# Side-chain swaps in a minibinder against a DUF4325 domain-containing protein

A tyrosine sits in a surface loop of the target, a DUF4325 domain-containing protein from Alphaproteobacteria, where its broad ring offers a binder something to rest against. Facing it is a 63-residue minibinder that meets the target through an N-terminal loop and two helices.

Target sequence: MDDAMTLQVADRFSRYPAGRDQNDGPFNGTAFRTVHLVPALNEAKKSGRKLNVSFEGVISYGSSFLEEAFGGLVRIERFKKSDLRKTLTITNTSPYSDRYERAIWRYIDNA

Starting binder sequence: SIFTKGTVREIVDNFRLQLEEAGDSKEERKFTKEDIEEFIEEVKKENPELLNFAKKLVKKILN

Predicted complex (target, then binder):
Amino acid sequence: MDDAMTLQVADRFSRYPAGRDQNDGPFNGTAFRTVHLVPALNEAKKSGRKLNVSFEGVISYGSSFLEEAFGGLVRIERFKKSDLRKTLTITNTSPYSDRYERAIWRYIDNA
Amino acid sequence: SIFTKGTVREIVDNFRLQLEEAGDSKEERKFTKEDIEEFIEEVKKENPELLNFAKKLVKKILN
């Protein structure tokens, strides 16, 4: 089913997301998680839709950003891993790479 | 500050990983090099005090 909300990280947040919290700069994983990701997940669930998080246009990122943003969904926000697998999808920066998707699911699974 | 030494290091390490995975793809290598140059310009604009640090790290991954 292609009925999904899309969160465009490069448009809505940053082309260089990095760091964990405000001490690391404004485009950090805590800010992304709390300002964009959790509200979008909640809205998608309320609407019976999936959430696609797209990294198209993102130039690079820091590994701490992905862990804080996505690992923090489980570790801090207490989302269930099984619910995230049913509702969250990732669009990588390129059709030739699954690097973002692999890293994100690793952080979620290990959280 | 938009960047810190820590975030610059992680960003550049991700460029390194992308370069290693590109293998024989000229399109991936070309795109990544242009992205690296754009990143350096962003560091110069936003955090000029980190410019030399960023350049040193980039130089290491391009060699």
């Amino acid at each position: 089913m292609d009925d999904a909300m899309t969160l465009q990280v490069a448009d809505r947040f940053s082309r260089y997301p990095a760091g964990r919290d405000q001490n690391d700069g404004p485009f950090n994983g805590t800010a992304f998680r709390t300002v964009h990701l959790v509200p979008a997940l909640n809205e998608a669930k309320k609407s019976g839709r999936k959430l696609n998080v797209s990294f198209e246009g993102v130039i690079s990122y820091g590994s701490s950003f992905l862990e804080e943003a996505f690992g923090g969904l489980v570790r801090i926000e207490r989302f269930k891993k099984s619910d995230l697998r049913k509702t969250l999808t990732i669009t990588n920066t390129s059709p030739y790479s699954d690097r973002y998707e692999r890293a994100i699911w690793r952080y979620i699974d290990n959280a | 500050s938009i960047f810190t030494k820590g975030t610059v290091r992680e960003i550049v390490d991700n460029f390194r990983l992308q370069l290693e995975e590109a293998g024989d793809s000229k399109e991936e290598r070309k795109f990544t090099k242009e992205d690296i140059e754009e990143f350096i310009e962003e560091v110069k604009k936003e955090n000029p005090e980190l410019l030399n640090f960023a350049k040193k790290l980039v130089k290491k991954i391009l060699n």

All structures and binding changes described here come from computer prediction, not laboratory measurement.

The tyrosine is the target's Y16, and binder residues F3, F39 and E42 lie against it at the start. The binder's first helix runs past target A18 and the stretch from I59 to S64 before reaching target R99. Each step makes one or two swaps in the running best, which is initially the starting binder.

## Step 1: I2Y/E10Q

Following I2Y/E10Q, the complex with the target is predicted to be less stable. In the first helix, binder E10 lies against target G62 and hydrogen-bonds to the S63 and S64 backbone and the S64 side chain. Neutral glutamine trades all this for a bond to the target's G19 backbone. In the binder's loop, tyrosine at position 2 keeps isoleucine's contact with target F27 but loses P26.

A carboxylate suits backbone NH groups and a serine hydroxyl, so its loss is a plausible cause, although either swap could be responsible. The starting binder remains the running best.

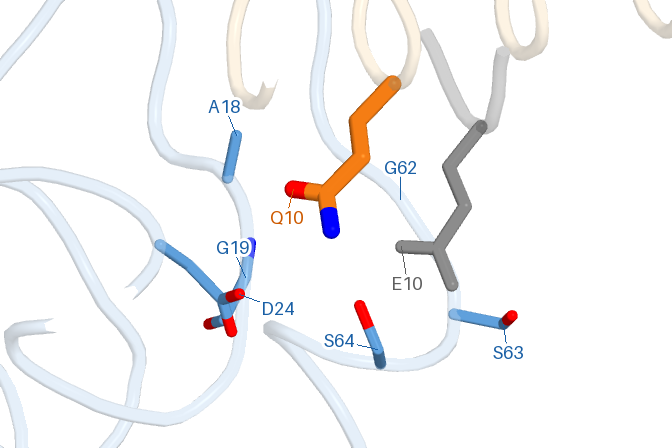
Binder swap E10Q, with the old side chain in gray, the new one in orange, and target residues including G19, G62, S63 and S64 in blue. These views use one predicted model apiece and draw its polar contacts as dashes; the text goes by what most predictions agree on, which may be fewer bonds.

## Step 2: E21D/F31K

The E21D/F31K variant is assessed here, and its predicted binding is far stronger than that of the running best. Aspartate, one carbon shorter than glutamate, keeps the salt bridge from the first helix to target R99. Position 31, in the second helix, has no steady target contact before or after the swap. Elsewhere, binder E38 gains contact with target I59.

These small changes do not explain so large a gain, and neither swap can be credited alone. Both are carried forward.

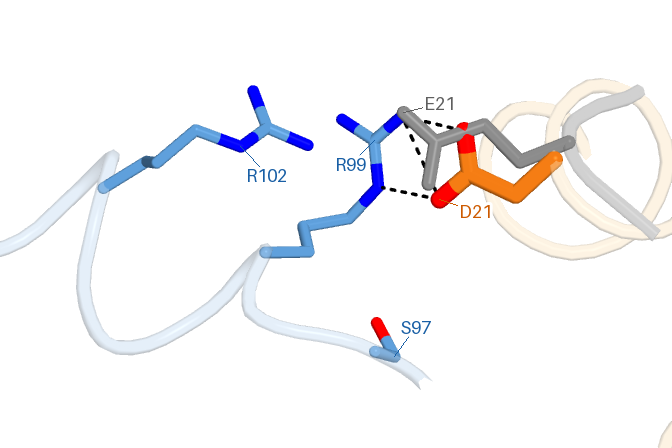
Binder swap E21D beside target S97, R99 and R102.

## Step 3: F3L

The prediction for F3L places it below the running best. Binder F3 reaches from the N-terminal loop to target Y16, whereas leucine finds no lasting contact. Binder L17 also slips away from target R99. The phenyl ring probably supplies reach and a flat surface that leucine cannot match, and F3 stays.

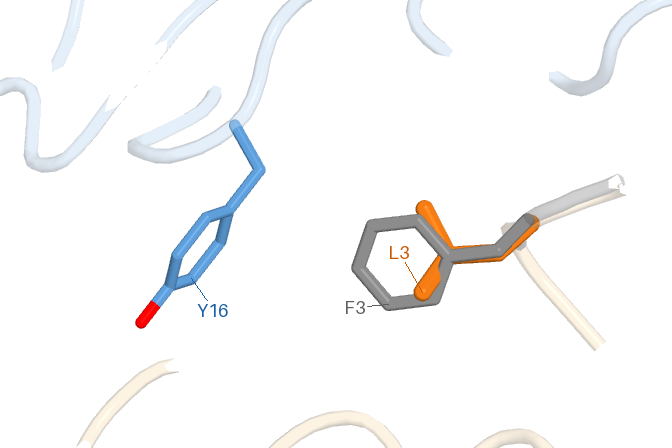
Binder swap F3L beside target Y16.

## Step 4: F15S/E42A

After F15S/E42A, the modelled complex is less stable. Binder F15, in the first helix, covers target I59 and S60, and the small, polar serine loses both. The hydrogen bonds from binder I11 and N14 to target S60 also disappear. In the second helix, alanine at position 42 still touches target Y16, as glutamate does.

The contacts point toward the missing ring as the greater cost, though the pairing leaves this unproven. Neither swap is kept.

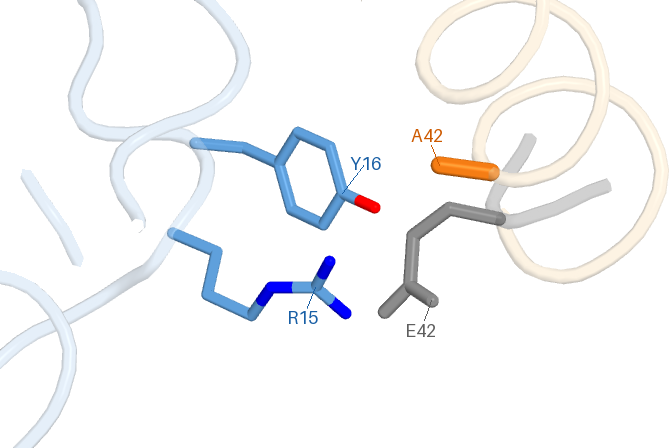
Binder swap E42A near target R15 and Y16.

## Step 5: E28K

For the E28K variant, computed binding is stronger than that of the running best. Binder E28, in the second helix, only grazes target Y96. Lysine lies against target P95 and Y96 and forms a backbone hydrogen bond to Y96. Binder Q18 also settles against that tyrosine, and binder N14 gains a hydrogen bond to target R99.

Lysine's long carbon chain suits these rings, but simply removing the glutamate may be what helps. E28K joins the running best.

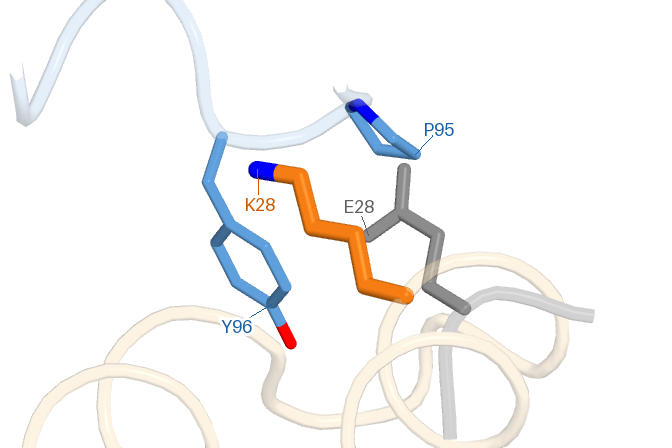
Binder swap E28K beside target P95 and Y96.

## Step 6: K28G

Computation puts K28G about level with the running best. Glycine gives up lysine's packing against target P95 and Y96 and barely reaches the tyrosine. Binder Q18 and T32 lose their contacts with that ring too, while binder D21 gains a hydrogen bond to target S97.

Since the whole side chain can go at little cost, the previous gain may owe more to losing glutamate than to adding lysine. K28 stays, as a tie does not replace the running best.

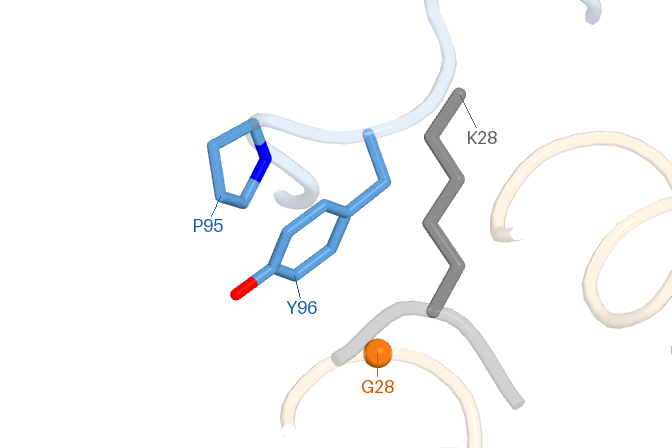
Binder swap K28G with target P95 and Y96.

## Step 7: L19M

Following L19M, the complex is expected to be about equally stable. Binder L19, in the first helix, only brushes target Y96, and methionine makes no steady contact. Exchanging similar hydrophobic side chains at the fringe of the interface seems to matter little. L19 is retained.

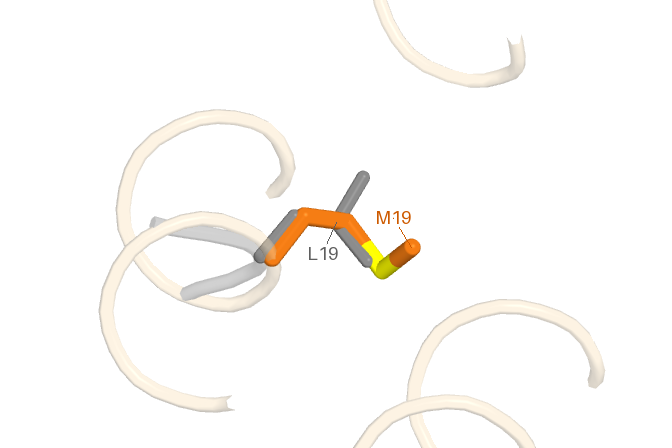
Binder swap L19M, with no target residue near enough to be drawn.

## Step 8: I11L

The variant under test is I11L, and its predicted binding is stronger than that of the running best. Binder I11, in the first helix, touches target A18 and makes a backbone hydrogen bond to S60. Leucine keeps both and adds packing against target Y16, S60 and Y61, although binder E10 loses its bond to the target's S63 backbone.

The two residues contain the same atoms, but leucine branches one carbon farther from the backbone. That shape appears to fill the space between two target loops better. I11L is carried forward.

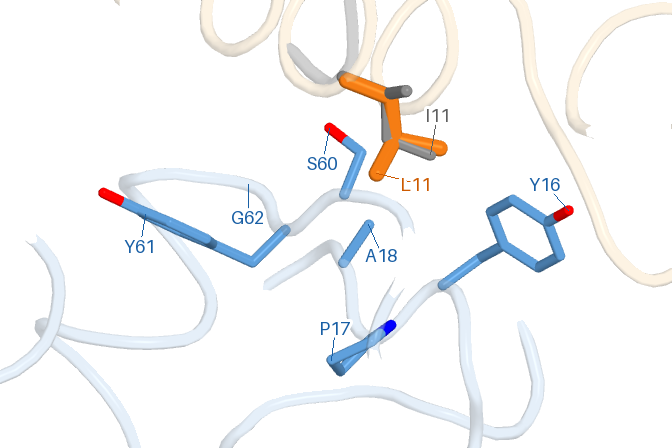
Binder swap I11L among target Y16, A18, S60 and Y61.

## Step 9: E10H/F15L

Modelling of E10H/F15L against the target places it far below the running best. Histidine loses the hydrogen bonds of binder E10 to target S64 and only skims Y61, G62 and S64. Leucine at position 15 keeps contact with target S60 but no longer reaches I59.

The first helix thus gives up a polar anchor and some hydrophobic cover together, and their shares of the loss cannot be separated. Both swaps are dropped.

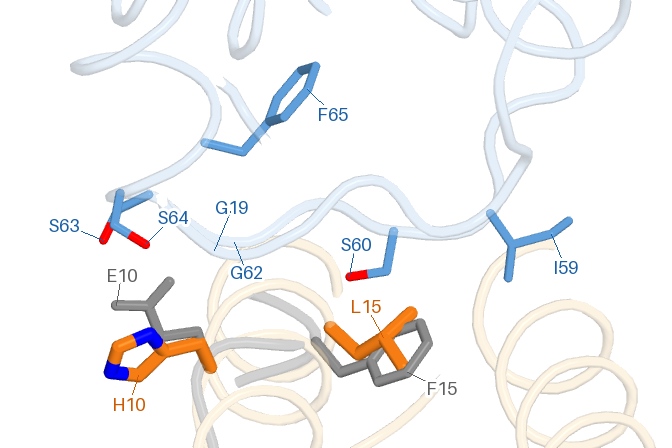
Binder swaps E10H/F15L near target I59, S60, G62, S63 and S64.

## Step 10: T32I/N47T

With T32I/N47T, the predicted stability of the complex is about the same. Binder T32, in the second helix, hydrogen-bonds to target Y96, while isoleucine lacks a hydroxyl and hardly touches it. Loop position 47 has no steady target contact with either residue.

The lost bond seems dispensable, or is offset by new ones such as that from binder Q18 to the target's I59 backbone. The running best is unchanged.

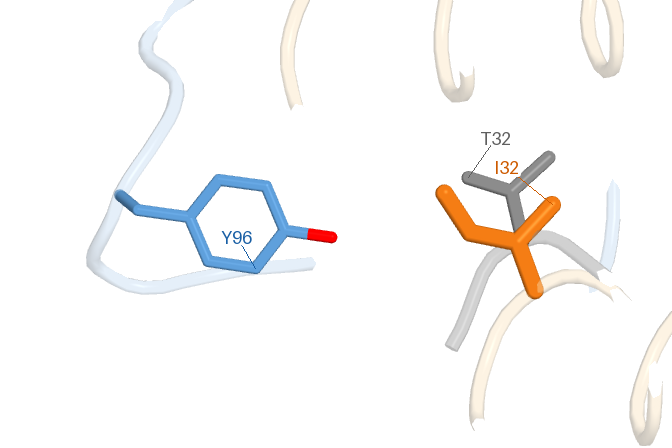
Binder swap T32I beside target Y96.

## Step 11: T7S/E42V

Next is the T7S/E42V variant, whose computed binding is weaker than that of the running best. Binder T7, in the first helix, rests on target A18 and D24, and serine, one methyl group smaller, barely meets either. Valine at position 42 preserves the contact with target Y16.

The missing methyl could explain the loss, but so could removing a negative charge near target R15. Neither swap is adopted.

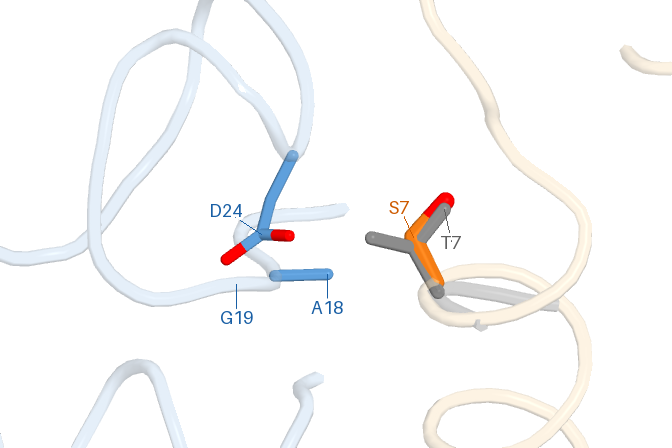
Binder swap T7S near target A18, G19 and D24.

## Step 12: D21I

The prediction for D21I is roughly level with the running best. The salt bridge from binder D21 to target R99 gives way to isoleucine packing against the same arginine. Arginine has a carbon stem as well as a charged tip, which may let it accept either partner. D21 stays, though its charge does not appear essential.

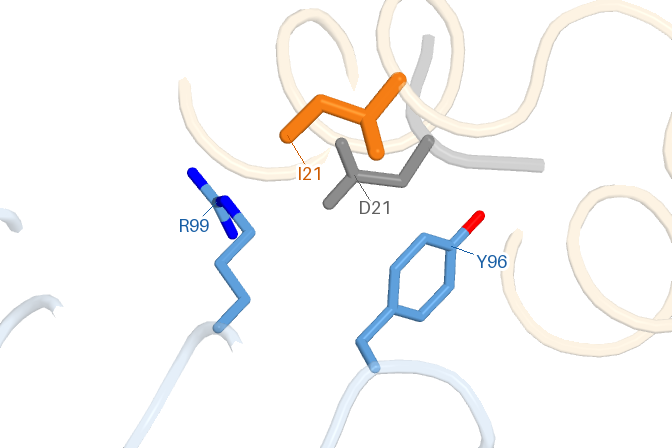
Binder swap D21I near target Y96 and R99.

## Step 13: K28L

Following K28L, the modelled complex is about as stable as before. Leucine still lies against target Y96 but lacks the backbone hydrogen bond. Lysine, glycine and leucine all fare alike, supporting the inference that glutamate is unfavorable here and that a positive charge is unnecessary. K28 remains.

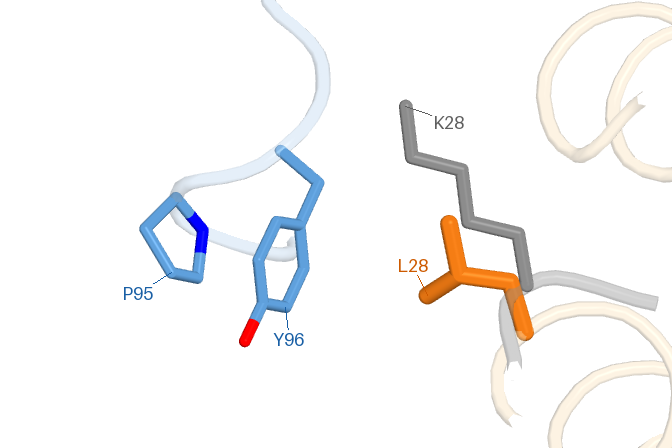
Binder swap K28L next to target P95 and Y96.

## Step 14: F39L

For the F39L variant, predicted binding is on par with that of the running best. From the second helix, leucine touches target Y16 just as phenylalanine does. Compare binder position 3, where the same swap loses the same partner: the value of a ring seems to depend on where it sits. F39 is kept.

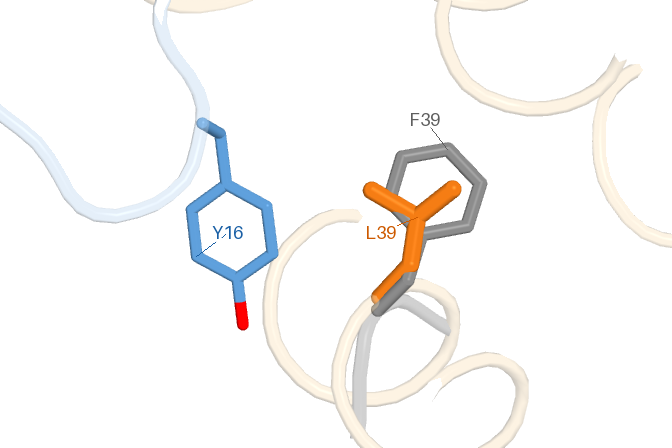
Binder swap F39L beside target Y16.

## Step 15: Q18R/E27K

Computation ranks Q18R/E27K about even with the running best. In the first helix, binder Q18 rests against target Y96, whereas arginine hydrogen-bonds to the target's I59 backbone, possibly an even trade. The charge reversal at position 27, in the second helix, neither makes nor breaks a steady contact there. Neither swap goes forward.

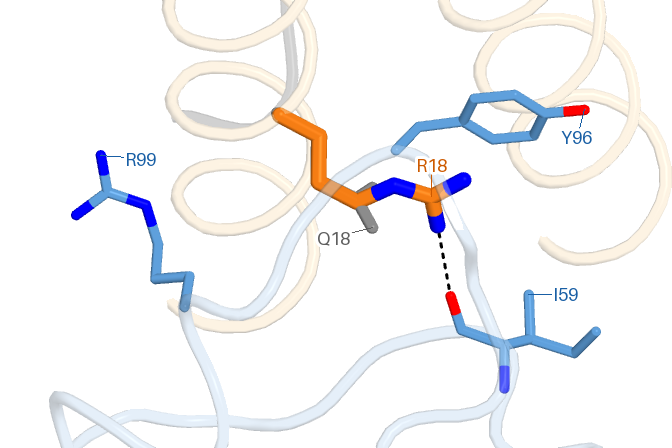
Binder swap Q18R among target I59, Y96 and R99.

## Step 16: L11T

After L11T, the complex is predicted to be less stable. Of leucine's target partners Y16, A18, S60 and Y61, threonine retains only S60. Neighboring binder E10 also loses its hold on target G62 and S64. Threonine is shorter, more polar and branched close to the backbone, so it probably fills this space poorly. L11 stays.

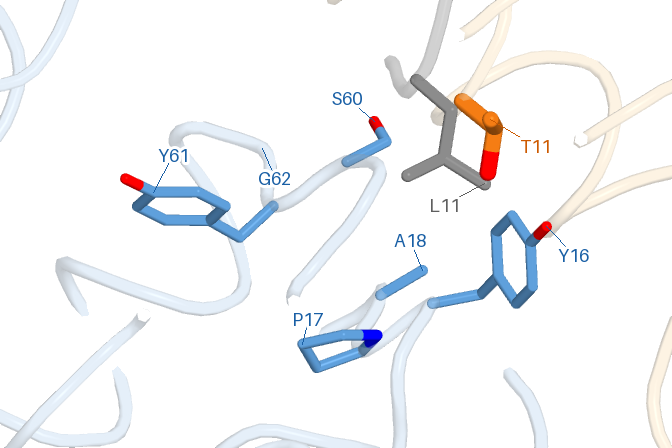
Binder swap L11T among target Y16, A18, S60 and Y61.

## Step 17: L11G

The L11G variant is assessed here, and its modelled binding is weaker than that of the running best. Glycine leaves only a faint contact with target Y61. Binder N14 loses its hydrogen bonds to target S60 and R99, and binder F39 shifts from target Y16 to S60. Removing the side chain likely leaves a gap and may loosen the helix. L11 is again retained.

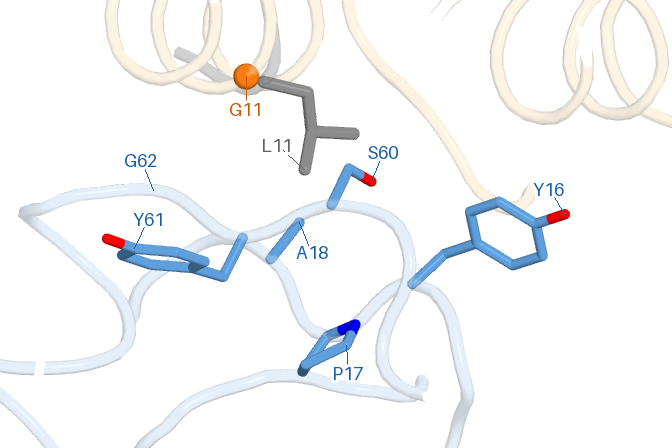
Binder swap L11G with target Y16, A18, S60 and Y61.

## Step 18: F39Y

Modelling of F39Y places it about level with the running best. Tyrosine preserves the packing against target Y16, and its hydroxyl gains no hydrogen bond to the target. Like leucine, it seems to provide enough surface for this contact. F39 stays.

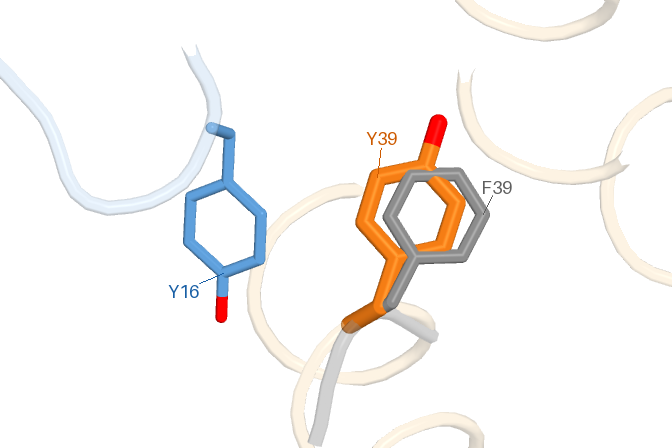
Binder swap F39Y next to target Y16.

## The resulting design

The best design overall carries I11L/E21D/E28K/F31K. It is predicted to bind far better than the starting binder, and its interface is modelled with confidence. In this model, binder K31 also touches target P95.

Final binder sequence: SIFTKGTVRELVDNFRLQLEDAGDSKEKRKKTKEDIEEFIEEVKKENPELLNFAKKLVKKILN

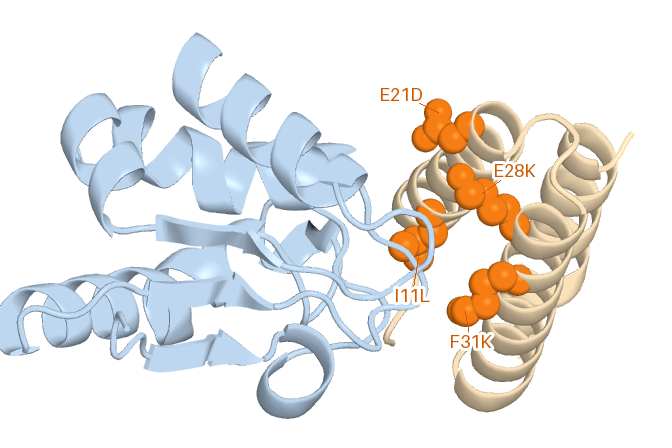
The whole final complex, with the target in pale blue, the binder in pale orange and the I11L/E21D/E28K/F31K side chains as orange spheres.

## What this target wants from a binder

The predictions favor leucine at binder position 11, spanning target Y16, A18, S60 and Y61, over isoleucine, threonine or glycine. They also favor phenylalanine over leucine at position 3, against target Y16. At position 28, near target Y96, glutamate is the residue to avoid, while lysine, leucine and glycine serve alike.

Paired swaps give less certain support for keeping the binder's E10 carboxylate at target S64, its F15 ring over target I59 and S60, and its T7 methyl near target A18 and D24. Binder I2 and E42 are also safer left alone, since they change only in pairs that fare worse. E21D/F31K brings the largest predicted gain and is worth keeping as a pair, even though isoleucine can replace the aspartate against target R99.

There is more freedom at binder position 39, where phenylalanine, leucine and tyrosine all cover target Y16, and the swaps tried at 18, 19, 27, 32 and 47 are tolerated. Overall, the predictions favor preserving the close fit of the first helix at positions 7, 10, 11 and 15, and avoiding smaller side chains there.